# Mutating an antibody Fv against 6-carboxy-5,6,7,8-tetrahydropterin synthase

The target was the bacterial enzyme 6-carboxy-5,6,7,8-tetrahydropterin synthase. The site was a largely helical surface, bordered by loops, where hydrophobic side chains lay among glutamates and arginines.

Target sequence: MIQVTKRVEFCAAHRYANPRWSEEENRRVFGKCGNVHGHNYILEVTVEGEPSPDTGMVMDLKALKDLIIEAVVDRFDHKDLNQDVPYFKEKNPTPENLAVVIWELLEARLEGRQGHRLHRIRLHENGSFFVDYYGEHAGHAERI

Starting Fv: VH: QITLKESGPTLVKPTQTLTLTCTFSGFSGSRHFRAVSWIRQPPGKALEWLASIIVINIKGYNPSLKSRLTVTKDTSKNQVVLTMTNMDPVDTATYYCARLESVGKDYWGQGTLVTVSS VL: DIQMTQSPSSLSTSVGDRVTITCRASQDIYTLLAWYQQKPGKAPKLLIYDASRLKSGVASRFSGSGSGTDFTFTISSLQPEDVATYFCQQQDLATSTFGQGTKLEIK

All structures and outcomes here were predicted computationally, and none was checked by experiment. Numbering runs sequentially along each chain. Antibody residues are labelled heavy or light, and unlabelled residues belong to the target.

## 1. Light A94->W

Light A94, in CDR-L3, rested against Y87. In the prediction, tryptophan here seemed to diminish affinity sharply. No reliable pose emerged, and the indole was probably too bulky for the space beside this target loop.

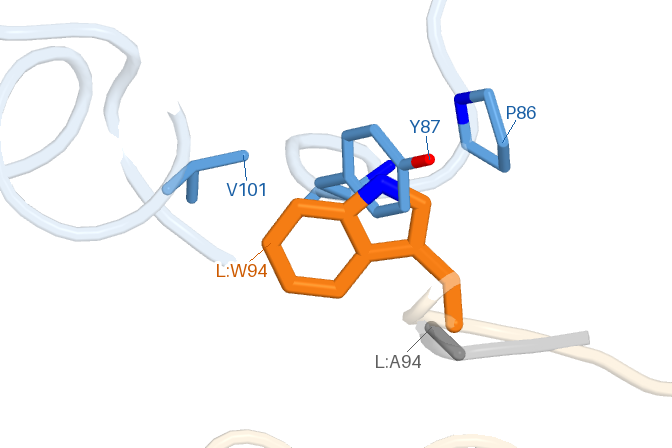
Light A94->W overlaid on the earlier pose near P86, Y87 and V101, with the old side chain gray, the new one orange and target residues blue. In every panel, a dashed line is a polar contact in that particular model; some don't hold up in repeat predictions, and the text doesn't count them.

## 2. Heavy I56->E / heavy S102->M / light L93->H

Heavy I56 in CDR-H2 made a backbone hydrogen bond to K91 and lay against N97, V100 and R143. Heavy S102 in CDR-H3 grazed A108, while light L93 in CDR-L3 contacted Y87, E104 and L105. With these mutations, predicted binding weakened greatly. The candidate could not be placed with confidence. Making two hydrophobic contact residues polar was a plausible cause, though no single mutation could be blamed.

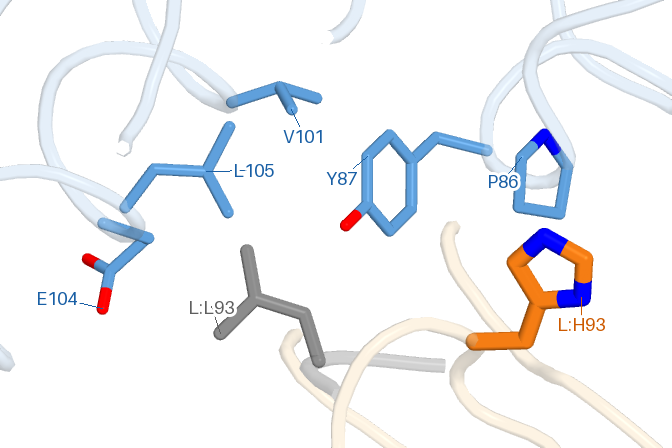
Light L93->H overlaid on the earlier pose near Y87, E104 and L105.

## 3. Light D92->F

Light D92 in CDR-L3 formed a salt bridge with R75 and both touched and hydrogen-bonded to Y87. The computed result was much weaker binding, with no dependable pose. Phenylalanine could supply neither polar interaction, which likely explained the loss.

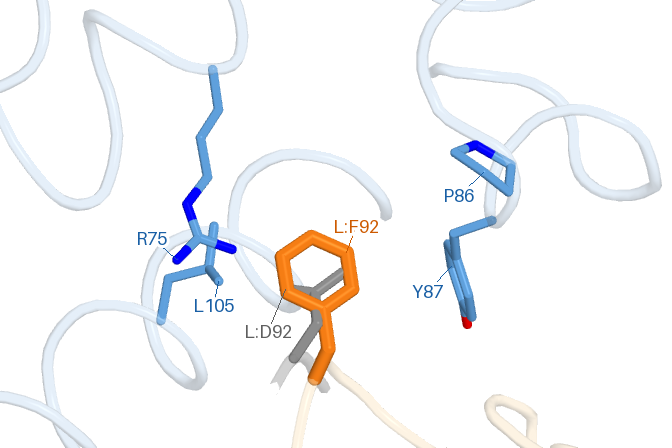
Light D92->F beside R75, P86, Y87 and L105.

## 4. Heavy V55->P

Heavy V55 in CDR-H2 sat against V100, E104 and H137. Proline yielded a binder expected to grip far less firmly than the starting design. Its placement was uncertain. Proline restricts the backbone and removes an amide hydrogen, so it may have distorted the loop.

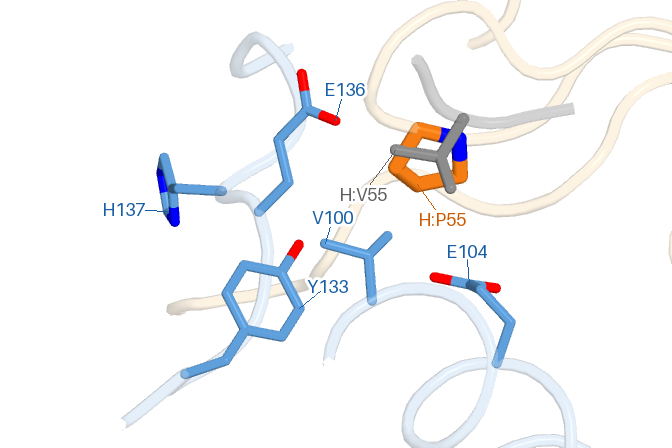
Heavy V55->P near V100, E104 and H137.

## 5. Light Y30->E

Light Y30 in CDR-L1 leaned on D74 and R75. In modelled binding, the glutamate variant badly underperformed the starting design, which remained the best design so far. No convincing complex formed, perhaps because a broad aromatic contact had given way to a negative charge near D74.

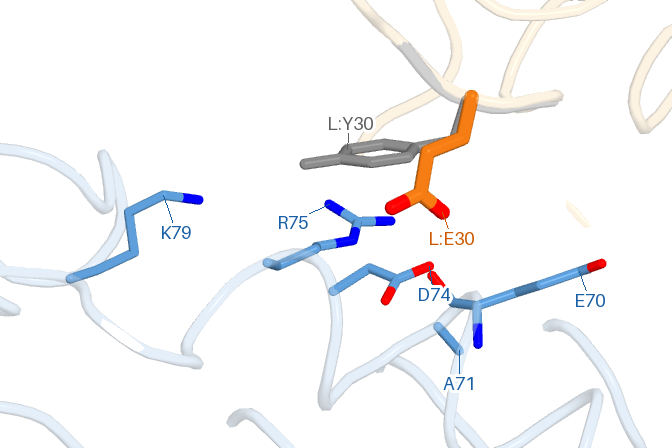
Light Y30->E overlaid on the earlier pose near E70, D74 and R75.

## 6. Heavy H32->P

Heavy H32 in CDR-H1 only brushed E107. Proline seemed to enhance predicted affinity, and the mutation was kept. The new ring settled against H137 and A138, near the target's C-terminus. That packing probably helped, and proline may also have steadied the loop in a suitable shape.

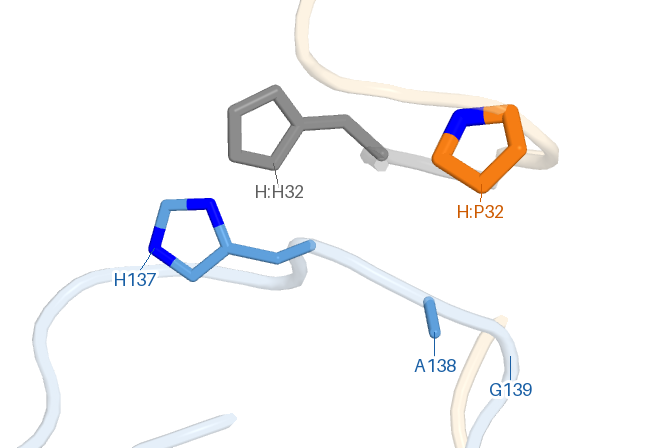
Heavy H32->P near H137, A138 and G139, with the old binder overlaid on the new pose.

## 7. Heavy I56->L / light L32->M / light A94->V

Heavy I56 retained its backbone bond to K91 and contacted N97, V100, H140 and R143. Light L32 in CDR-L1 lay on R75, and light A94 now scarcely reached Y87. With these mutations, computed binding improved, and all three were carried forward.

Heavy L56 kept the old contacts except R143, light M32 stayed on R75, and light V94 met both P86 and Y87. Light Y30 also left R75 to lie against D74 and hydrogen-bond to its backbone. Better filling by the valine was a reasonable explanation, but its contribution was not isolated.

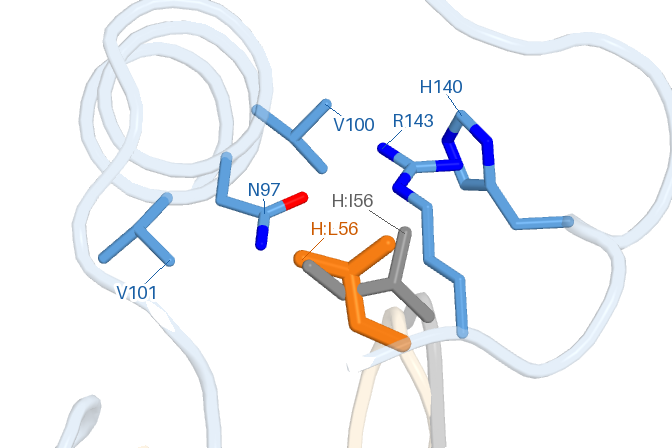
Heavy I56->L among N97, V100, H140 and R143.

## 8. Heavy G104->S

Heavy G104 in CDR-H3 had no consistent contact with the target. The calculation gave tighter binding for serine, and this candidate became the best design so far.

The serine itself only skimmed E111. However, heavy S102 now pressed against A108, heavy V103 formed a main-chain hydrogen bond with the A108 backbone, and heavy E101 no longer sat close to the like-charged E111. Light D92 and light L93 lost their packing against Y87. The benefit was probably indirect, with the replacement of a flexible glycine favoring a loop shape that fitted the helix.

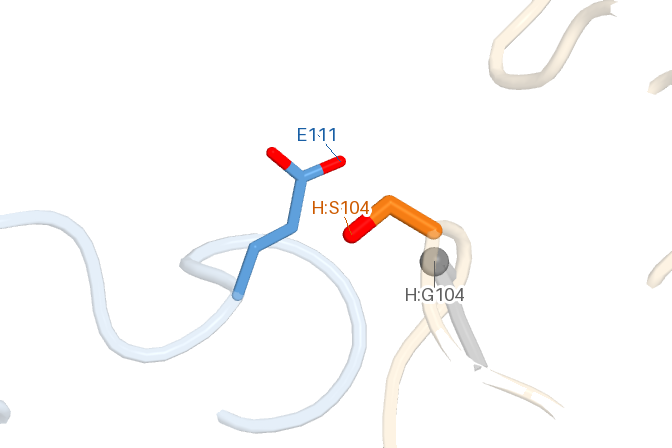
Heavy G104->S beside E111.

## 9. Heavy L56->K

Heavy L56 nestled against N97, V100 and H140, with a backbone hydrogen bond to K91. Lysine yielded a binder predicted to hold far less firmly than the best design so far. No trustworthy pose was found. Partly burying a positive charge near K91 and R143 was likely costly in a spot that had accepted isoleucine and leucine.

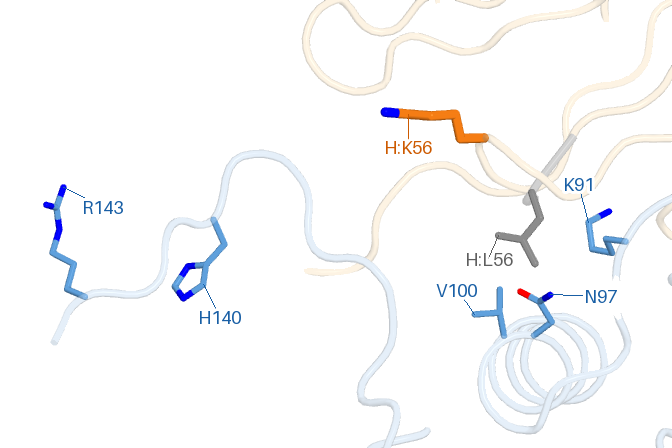
Heavy L56->K among K91, N97, V100, H140 and R143.

## 10. Heavy S30->D / heavy I58->M / light Y49->R

Heavy S30 in CDR-H1 grazed H137, heavy I58 in CDR-H2 lay against Y87 and K91, and the framework residue light Y49 hydrogen-bonded to E111. This variant's predicted binding fell far short of the best design so far.

The pose shifted. Heavy D30 brushed H137 and A138, heavy M58 traded Y87 for V101, and light R49 lost the E111 bond and hardly reached A108. Heavy S102 and light R53 gained hydrogen bonds, but those from heavy N57 to E142 and heavy V103 to A108 disappeared. The rearrangement may have cost more than it returned, though the three mutations could not be separated.

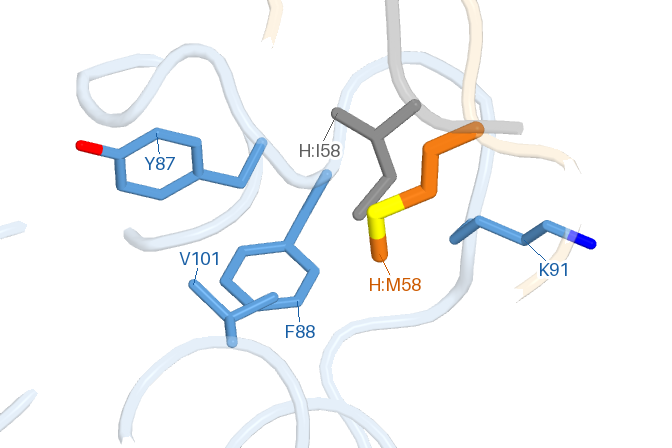
Heavy I58->M near Y87, K91 and V101.

## 11. Heavy N57->D

Heavy N57 in CDR-H2 hydrogen-bonded to E142. Aspartate seemed to leave modelled affinity about intact, and it was not adopted. It lost the E142 bond and only grazed K91. As the pose shifted, heavy L56 left H140, while heavy T75 met I144 and light D92 regained packing on Y87. These changes may have roughly cancelled.

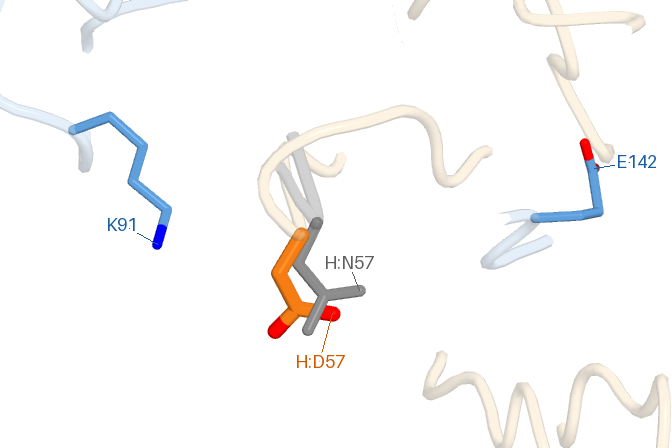
Heavy N57->D with K91 and E142.

## 12. Heavy S102->Y

Heavy S102 lay against A108 and E111. With tyrosine, predicted binding held about steady, so serine stayed. The ring touched the same residues, and heavy K105 gained a salt bridge with E111. There was apparently room for a larger side chain, but the added contacts brought no clear benefit.

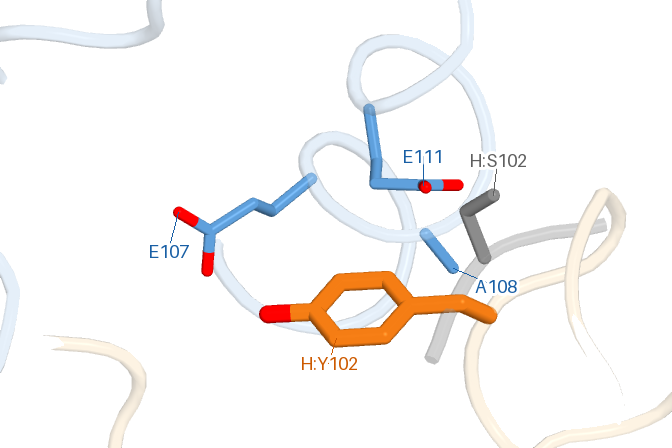
Heavy S102->Y near E107, A108 and E111.

## 13. Light V94->L

Light V94 contacted P86 and Y87. Tighter binding was computed for leucine, and the mutation was kept. Leucine had the same partners, while heavy R34 gained packing against E104, and light M32 against A71 and R109. The longer aliphatic side chain probably fitted the target loop better without the bulk of tryptophan, and may have helped seat the rest of the Fv.

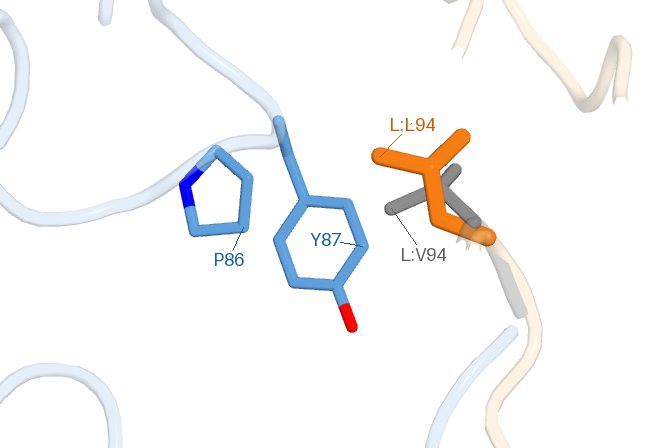
Light V94->L beside P86 and Y87.

## 14. Heavy V55->S / heavy N57->D / heavy S102->R

Heavy V55 rested on V100 and E104, and heavy N57 hydrogen-bonded to E142. Heavy S102 touched A108 and E111, hydrogen-bonding to the latter. The mutations yielded a binder expected to grip much less firmly than the best design so far.

Heavy S55 hydrogen-bonded to E104 but lost V100, heavy D57 lost E142, and heavy R102 formed salt bridges with E107 and E111. Packing also vanished between heavy R34 and E107, heavy I54 and Y87, and heavy L56 and H140. Heavy N57->D alone had been roughly neutral in an earlier background, so suspicion fell on the other two mutations or the combination. The new polar contacts apparently could not repay the lost packing.

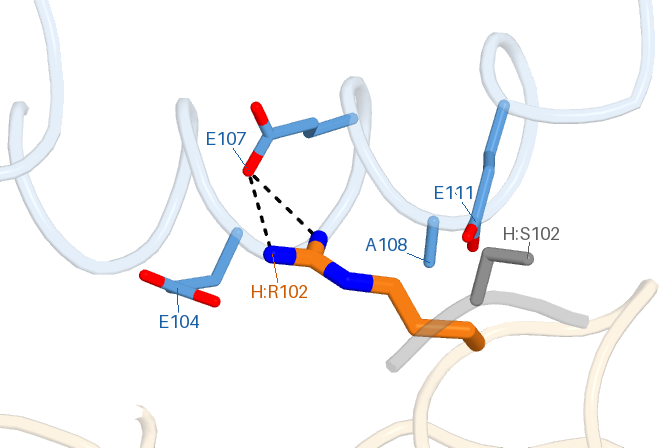
Heavy S102->R near E104, E107, A108 and E111.

## The best design and what the target wanted

Candidate 13 was the best overall, with a confidently modelled interface and far better predicted binding than the start. It carried heavy H32->P / I56->L / G104->S and light L32->M / A94->L.

Final Fv: VH: QITLKESGPTLVKPTQTLTLTCTFSGFSGSRPFRAVSWIRQPPGKALEWLASIIVLNIKGYNPSLKSRLTVTKDTSKNQVVLTMTNMDPVDTATYYCARLESVSKDYWGQGTLVTVSS VL: DIQMTQSPSSLSTSVGDRVTITCRASQDIYTMLAWYQQKPGKAPKLLIYDASRLKSGVASRFSGSGSGTDFTFTISSLQPEDVATYFCQQQDLLTSTFGQGTKLEIK

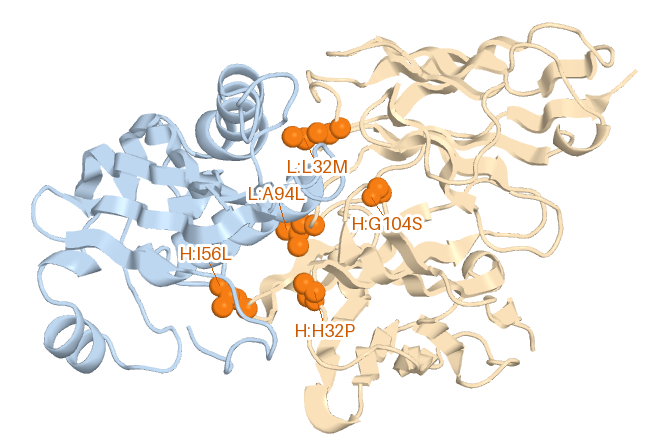
The final complex, with the target pale blue, the binder pale orange and side chains that differ from the start as orange spheres.

The predictions favored medium-sized aliphatic side chains on the target's hydrophobic patches: heavy V55 and heavy L56 at V100, heavy I54 and heavy I58 at Y87, light L93 at L105, and light L94 at P86 and Y87. Around these lay complementary charges, with heavy R34 pairing with E104 and E107, light D50 with R109 and R113, and light D92 with R75, although only the last pairing was tested by mutation. They also favored aromatic light Y30 beside D74, proline at heavy 32, and serine at heavy 104, which likely helped CDR-H3 meet the backbone of A108.

They argued against charge at heavy 56, proline at heavy 55, glutamate at light 30, tryptophan at light 94, and a hydrophobic ring in place of light D92. Overall, they favored preserving snug packing over adding salt bridges at its expense.